# Antibody substitutions against a plasmid stabilization system protein

The target was a plasmid stabilization system protein from Planctomycetota, or possibly one domain of it.

Target sequence: MRYRVLLSDELLAGVERHLDYLEQQSGGPGVAARWWEKAVEQVLSLDQMPNRCPLAPENDFEELTIRMLIVDRCLFLFTVDEKESVVRVLKMRHGSQSPRPL

Starting antibody Fv, numbered sequentially along each chain: VH: EVQLLESGGGLVQPGGSLRLSCAASGFYFRLYAINWVRQAPGKGLEWVSSIDGLRGRTYYADSLKGRFTISRDNSKNTLYLQMNSLRAEDTAVYYCARVFDDGGLIWGQGTLVTVSS VL: QSVLTQPPSASGTPGQRVTISCTGTSSNIGDDNYVSWYQQLPGTAPKLLIYGNNKRPSGVPNRFSGSKSGTSASLAISGLRSEDFADYYCGTSSGSEGNVVFGGGTRLEIK

Backbone model:
């Protein structure tokens, strides 16, 4: 079964901030580009078997089942809508950051 | 499946201009960096330009002297290369190539640009 | 501005193993750079063979393998077949400059 993967505007804004951070730390665009190349392939792979991913700590704050996909210490937080066959990737955070309500 | 289809090539005189297009399908176009790479007849591959996904930052080979402009229209899933002040040495097949993973590129079929009197 | 150096040609006979080298500098084949390899059959567009130094995309036979050591990379082709007659290019992106760099290409002849 395939799901349609939808990326929220908040997620994309968070990705852009992380890319800016990676460029600042490395002094150039290459590290950020390599990270995003890996991350985008993994995030879009949620179109198949998204329930393979573990539950996120954010479930303590939400009525929805929130799962996380981990890419190089960053957590992509998403939900699976089985009725519509949609994965909604809502937000990302660094794994060192505390979970917060979505 | 990923598809990249270049168009807009043709014969142009030195000093002329040409705009190439690359129509993309089968993937979330706005998320990916995309490149123009050219190959002169009988020669090797030469990177021309790239534009990254999301932020839309652009990069160019130094040898182009500011004559080419890369752009993208995410609403049309289309990449562009505006080529101005064309010279004979710009004669080549022009490919669009999407970044895949860990630096790998997936290629279109190319469009021929011939700069000749 | 760095150029990746490949031998201009290589050859082998069916069933043999051949390697194609790609030599660069720390700025293009360093710790932060991934090497990719492309096959270009006569009259066709390049095709991705190897990415991330040593990974194969789906559909590429395991007789193609890649490696990276120091500022050099290598493409190995085992069990050579007549259809392997092609030009082979290495490529890399700079970690600090945002550019893509290709080697000059290696024409592989099958004798």

All structures and binding changes described here were computed predictions, and none was measured.

## Trial 1: H:R55D

H:R55, in CDR-H2, lay against target residues E16 and L19 and formed salt bridges with D20 and E23 (H: and L: mark the antibody's heavy and light chains; unprefixed residues are the target's). Introducing H:R55D sharply lowered the predicted affinity relative to the parent, the best design so far. The variant could not be placed reliably. Aspartate probably met repulsion from this acidic stretch of helix.

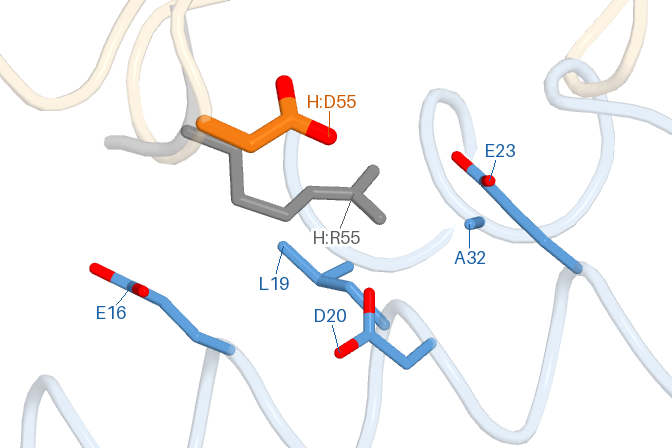
H:R55D laid onto the parent's pose near E16, L19, D20 and E23, with the old side chain gray, the new one orange and target residues blue. The close-ups each come from a single predicted structure, whose polar contacts are dashed; the text follows the consensus of the predictions, so the two can differ.

## Trial 2: H:L54I and H:Y59W

In the same loop, H:L54 nestled against V15, E16 and W36, while H:Y59 rested on P29. The variant carrying H:L54I and H:Y59W was expected to bind far less tightly than the parent. Its binding position was uncertain. Isoleucine's earlier branch or tryptophan's bulk may have spoiled the fit, but their effects could not be separated.

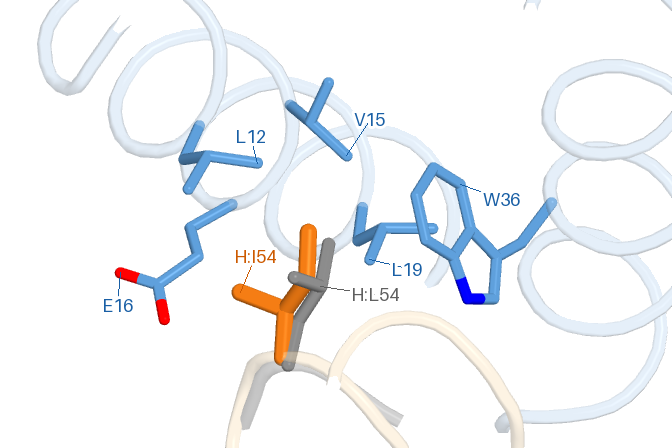
H:L54I with L12, V15, E16, L19 and W36.

## Trial 3: H:F100R

H:F100, in CDR-H3, only grazed E41. With H:F100R, the antibody was predicted to underperform the parent by a wide margin. The arginine merely brushed E37 and formed no salt bridge. These marginal contacts did not explain the loss.

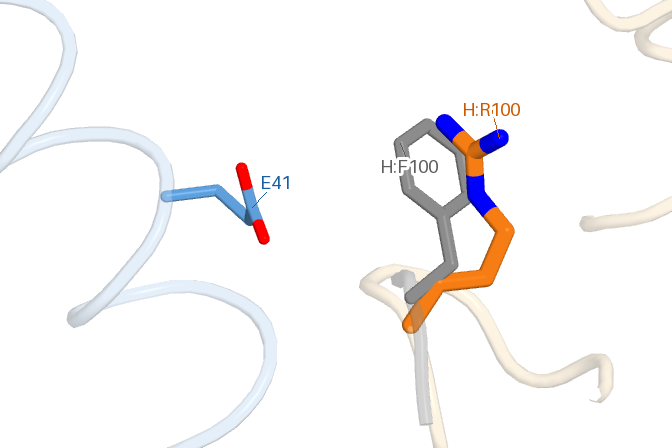
H:F100R beside E41.

## Trial 4: H:L31V and H:L54F

H:L31, in CDR-H1, sat against the hydrophobic side chains of L7, W36, V40 and L44, with a backbone hydrogen bond to W36. H:L54 touched V15, E16 and W36. Introducing H:L31V and H:L54F greatly reduced the predicted affinity. No dependable pose emerged. Shortening one leucine and enlarging the other may have upset the packing around W36.

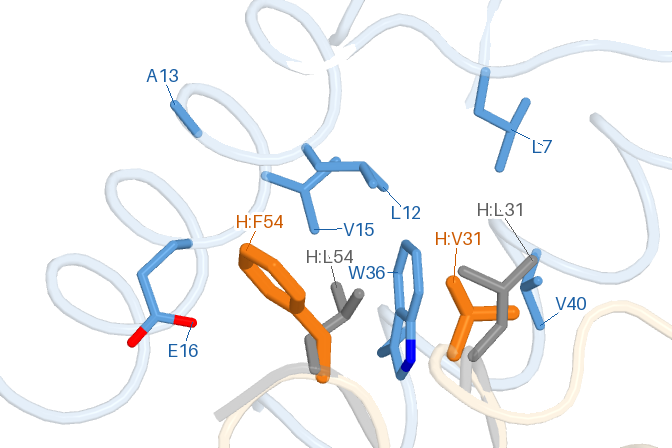
H:L31V and H:L54F with L7, L12, V15, E16, W36 and V40.

## Trial 5: H:Y28N and L:G95Y

H:Y28, in CDR-H1, hydrogen-bonded to the backbone of V5 and touched L44. L:G95, in CDR-L3, shared a backbone-to-backbone hydrogen bond with G30. The variant with H:Y28N and L:G95Y was expected to bind more tightly than the parent, and it became the new parent.

H:N28 made no lasting contact, whereas L:Y95 kept the backbone bond and added packing against V31. The ring plausibly covered surface that glycine could not, although neither substitution was tested alone.

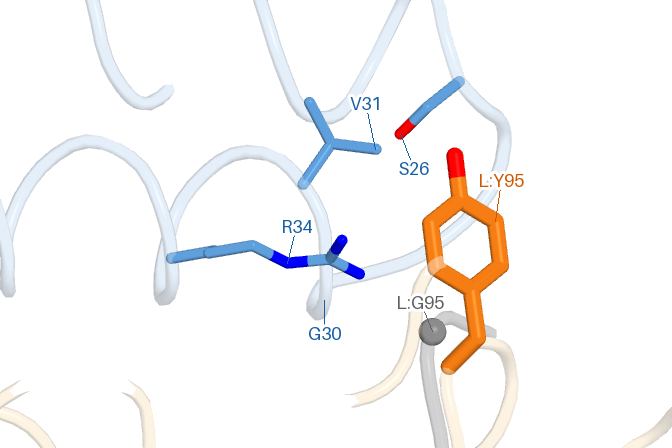
L:G95Y with S26, G30, V31 and R34.

## Trial 6: H:L31R and L:D32F

H:L31 occupied the hydrophobic patch around W36, and L:D32, in CDR-L1, made a backbone hydrogen bond to R34. With H:L31R and L:D32F, the antibody fell far short of the parent in the prediction. The complex could not be modelled with confidence. Burying a charge among hydrophobic residues was a likely cost, and removing an acid near R34 may have added to it.

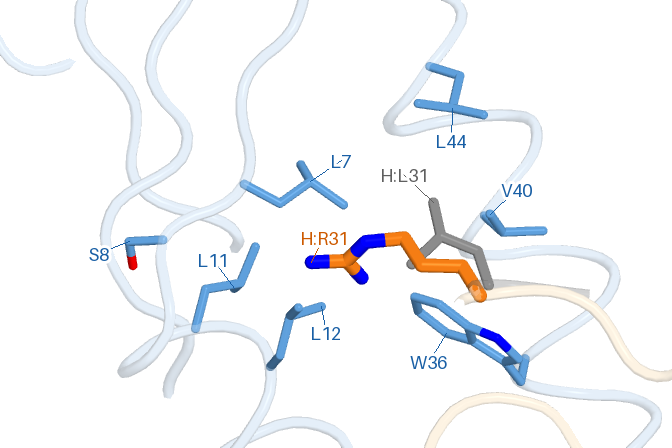
H:L31R laid onto the parent's pose near L7, L11, L12, W36, V40 and L44.

## Trial 7: H:R57E and L:Y34S

H:R57, in CDR-H2, formed salt bridges with D20 and E23, and L:Y34, in CDR-L1, had leaned on R34 in the starting design. Introducing H:R57E and L:Y34S lowered the predicted affinity steeply.

H:E57 sat close to the like-charged E23, and L:S34 had no stable contact. H:R55 also lost its packing with E16, and H:G103 its backbone hydrogen bond to E37. Exchanging attraction for repulsion was the likeliest cause, though the serine may have contributed.

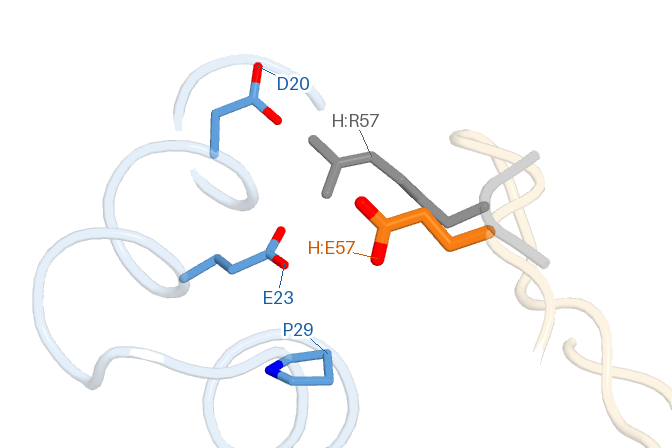
H:R57E with D20, E23 and P29.

## Trial 8: H:D101K

H:D101, in CDR-H3, lay against E41, acid beside acid. The H:D101K variant was expected to bind more tightly than the parent and took its place.

Lysine still lay against E41 without forming a salt bridge, and the bridge from H:R98 to E41 disappeared. The gain therefore probably came from relieving repulsion and placing a positive charge near an acidic surface.

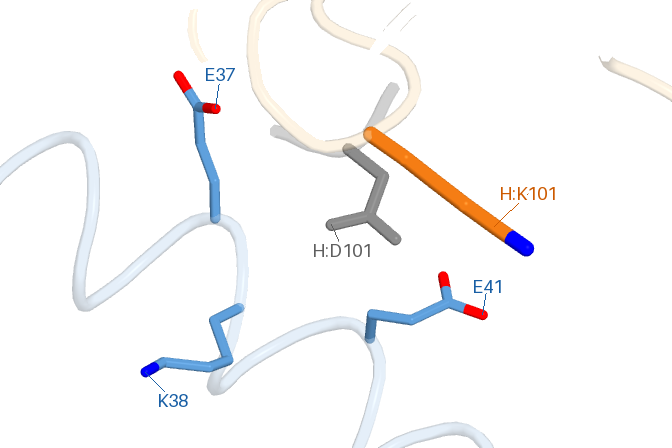
H:D101K with E37, K38 and E41.

## Trial 9: H:L31S

H:L31 contacted L7, W36, V40 and L44. With H:L31S, the antibody was predicted to perform far below the parent.

Serine kept the backbone hydrogen bond to W36 but none of the packing. L:Y95 gained contacts with A33 and E37, while the H:R55–E16, H:R57–D20 and H:Y59–P29 contacts were lost. This single substitution suggested that the backbone bond was not enough and that the patch needed leucine's hydrophobic side chain.

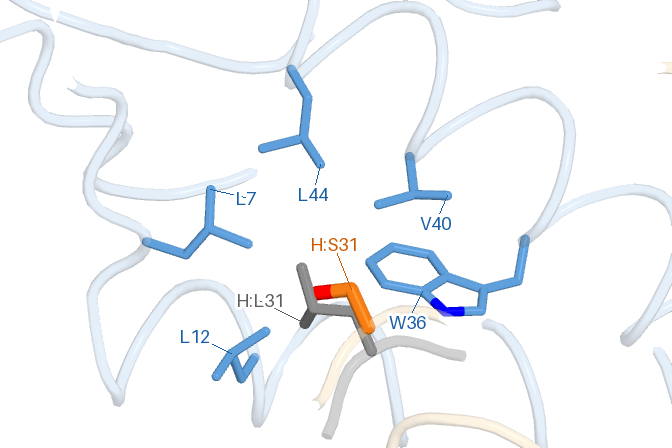
H:L31S with L7, L12, W36, V40 and L44.

## Trial 10: H:L31N and L:G98K

H:L31 filled the same patch, while L:G98, in CDR-L3, just skimmed P29. Introducing H:L31N and L:G98K caused a large drop in predicted affinity. The model settled on no trustworthy pose. Asparagine approaches leucine in size, so its polarity may have been the difficulty, but the lysine's share was unknown.

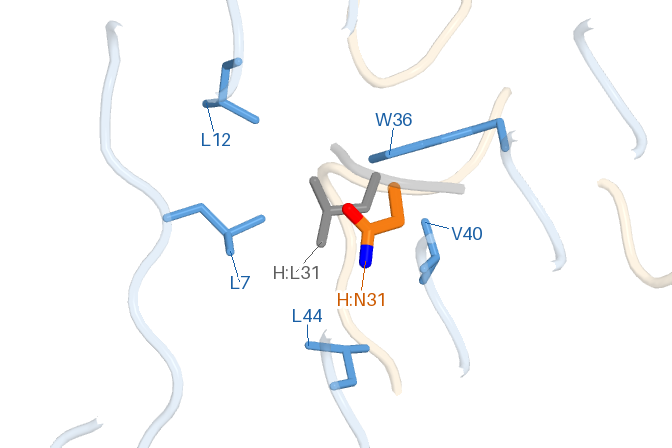
H:L31N with L7, L12, W36, V40 and L44.

## Trial 11: H:R57S

H:R57 paired with D20 and E23. The H:R57S variant was expected to bind less tightly than the parent. Serine held no persistent contact with the target. The loss was milder than in trial 7, consistent with removing an attraction without adding repulsion, although that trial also changed the light chain.

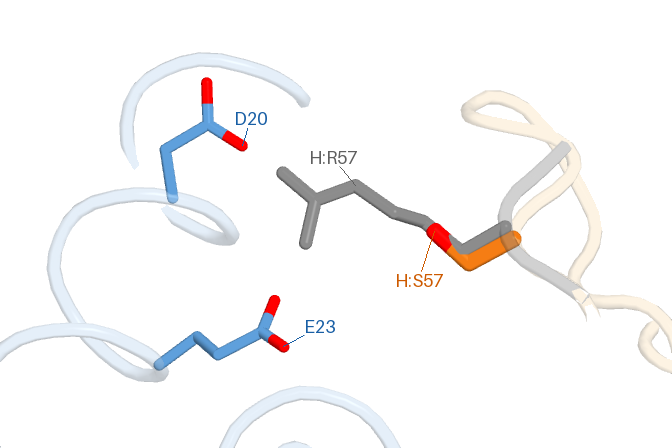
H:R57S with D20 and E23.

## Trial 12: H:L54F and L:G98Y

H:L54 lay against V15, E16 and W36, and L:G98 hardly reached P29. With H:L54F and L:G98Y, the antibody performed about like the parent in the prediction, and the parent was retained.

H:F54 kept leucine's partners and added L12 and L19. L:Y98 met G30, A33 and E37, hydrogen-bonding to the last. The pose shifted, bringing H:D52 against A33 but breaking the H:Y32–V40, H:R57–D20 and L:D32–R34 contacts. Gains and losses apparently cancelled. Since phenylalanine could be accommodated here, H:L31V became the likelier cause of the loss in trial 4.

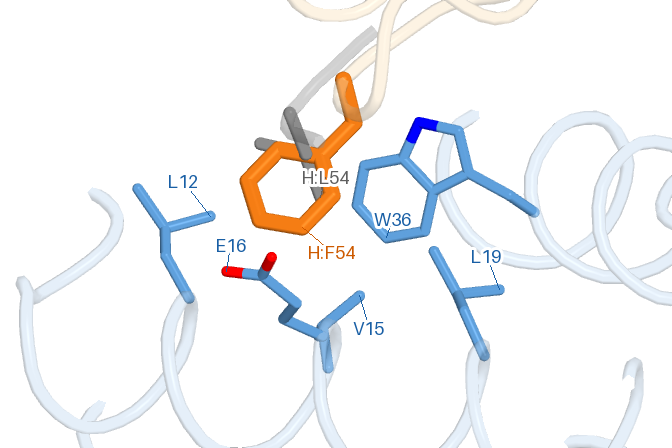
H:L54F with L12, V15, E16, L19 and W36.

## Trial 13: H:F29I and H:F100S

Neither H:F29, in CDR-H1, nor H:F100 touched the target consistently in this parent. Introducing H:F29I and H:F100S raised the predicted affinity, and both were carried forward.

H:I29 stayed clear of the target and H:S100 only grazed E37, while the H:L31–W36 packing and the H:R57–D20 and H:Y59–P29 contacts were lost. The contacts did not account for the gain. Smaller side chains may have let the loops settle differently.

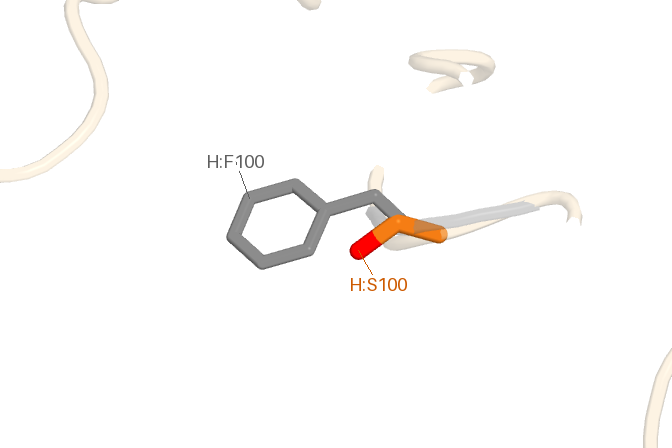
H:F100S, with no target residue close enough to be drawn.

## Trial 14: H:L31V and H:V99H

H:L31 now touched L7 and V40 and retained its backbone bond to W36. H:V99, in CDR-H3, rested against E37. The variant with H:L31V and H:V99H was expected to bind much less tightly than the parent.

H:V31 kept the backbone bond and contacted W36 and V40, but no longer reached L7. H:H99 hydrogen-bonded to E37, L:Y95 gained packing there, and H:R55 lost its packing with E16. Valine may have been too short for the patch, though the histidine could also have been costly.

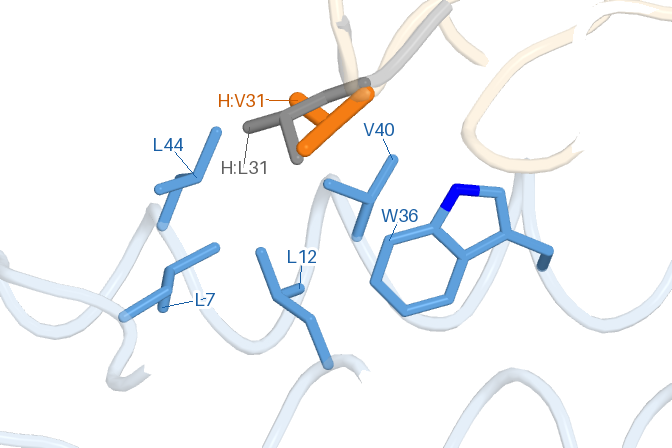
H:L31V with L7, L12, W36, V40 and L44.

## Trial 15: H:D102F and L:Y34D

H:D102, in CDR-H3, only brushed E37, and L:Y34 by now had no regular target contact. With H:D102F and L:Y34D, the antibody was predicted to perform much like the parent, which was kept. H:F102 likewise just brushed E37, and L:D34 remained unengaged. Both positions were probably too peripheral to matter much.

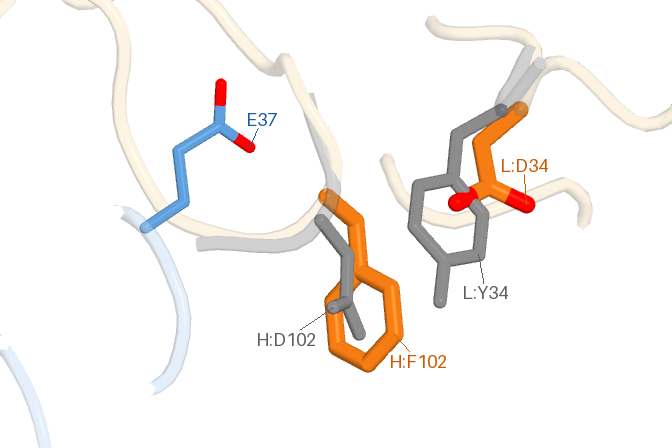
H:D102F and L:Y34D, with E37.

## Trial 16: H:G103A

H:G103, in CDR-H3, was by this stage in only faint contact with E37. Introducing H:G103A left the predicted affinity about the same, and it was not adopted. Alanine's contact was equally faint, while L:Y95 regained its backbone bond with G30. There seemed to be room for a methyl group but little for it to grip.

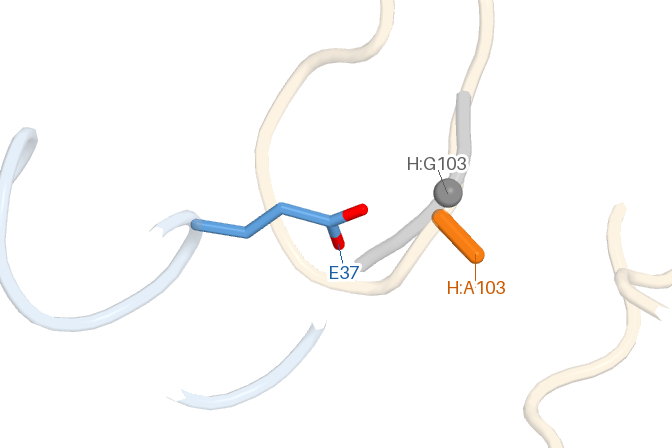
H:G103A beside E37.

## Trial 17: H:L54F and L:Y95H

H:L54 touched V15, E16 and W36. L:Y95 lay along G30, A33 and R34 and hydrogen-bonded to E37. The variant with H:L54F and L:Y95H was expected to bind less tightly than the parent and was set aside.

H:F54 again added L12 and L19, and L:H95 kept tyrosine's partners. H:R55 exchanged packing with E16 for a salt bridge, and H:R57 reached P29, but the H:L31–L7 and H:Y32–V40 contacts vanished. The larger ring at H:54 may have eased CDR-H1 off its patch, since H:Y32 also lost V40 in trial 12. The histidine's effect was not isolated.

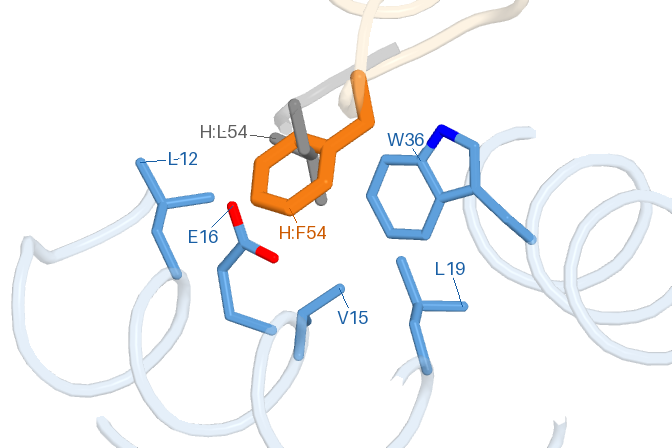
H:L54F with L12, V15, E16, L19 and W36.

## The final design and the target's preferences

The best design came from trial 13 and carried H:Y28N, H:F29I, H:F100S, H:D101K and L:G95Y. It was predicted to bind far better than the starting antibody, with a confidently modelled interface.

Final sequence: VH: EVQLLESGGGLVQPGGSLRLSCAASGFNIRLYAINWVRQAPGKGLEWVSSIDGLRGRTYYADSLKGRFTISRDNSKNTLYLQMNSLRAEDTAVYYCARVSKDGGLIWGQGTLVTVSS VL: QSVLTQPPSASGTPGQRVTISCTGTSSNIGDDNYVSWYQQLPGTAPKLLIYGNNKRPSGVPNRFSGSKSGTSASLAISGLRSEDFADYYCGTSSYSEGNVVFGGGTRLEIK

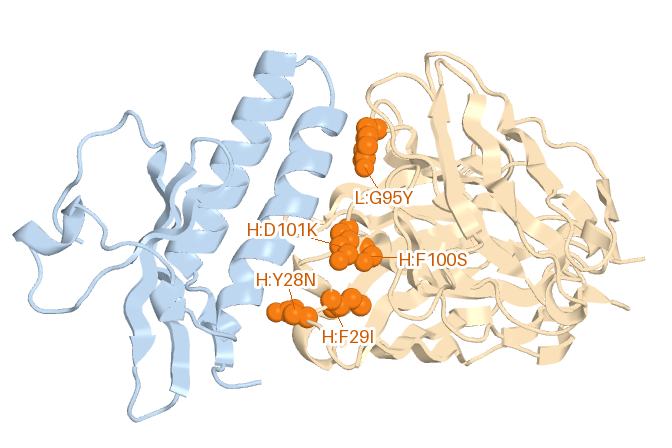
The whole final complex, with the target pale blue, the antibody pale orange and side chains that differ from the start as orange spheres.

The predictions favored a hydrophobic center flanked by positive charge. H:31 suited leucine, which reached L7 and V40 beside H:Y32. Every variant with a shorter, polar or charged residue there fared far worse, although only serine was tested alone. H:54 also suited leucine, against V15, E16 and W36. Phenylalanine made more contacts there but appeared in no improved variant.

Arginines at H:55 and H:57 were favored opposite D20 and E23, and lysine over aspartate at H:101 beside E41. H:V99 rested on E37, while tyrosine at L:95 covered G30, A33 and R34 and hydrogen-bonded to E37. L:D32 also engaged R34.

The predictions argued against acids facing the target's acidic helices, against trimming H:L31, and against arginine at H:100, where proximity to glutamates did not make a positive charge useful. New contacts offered little when established ones were lost in exchange.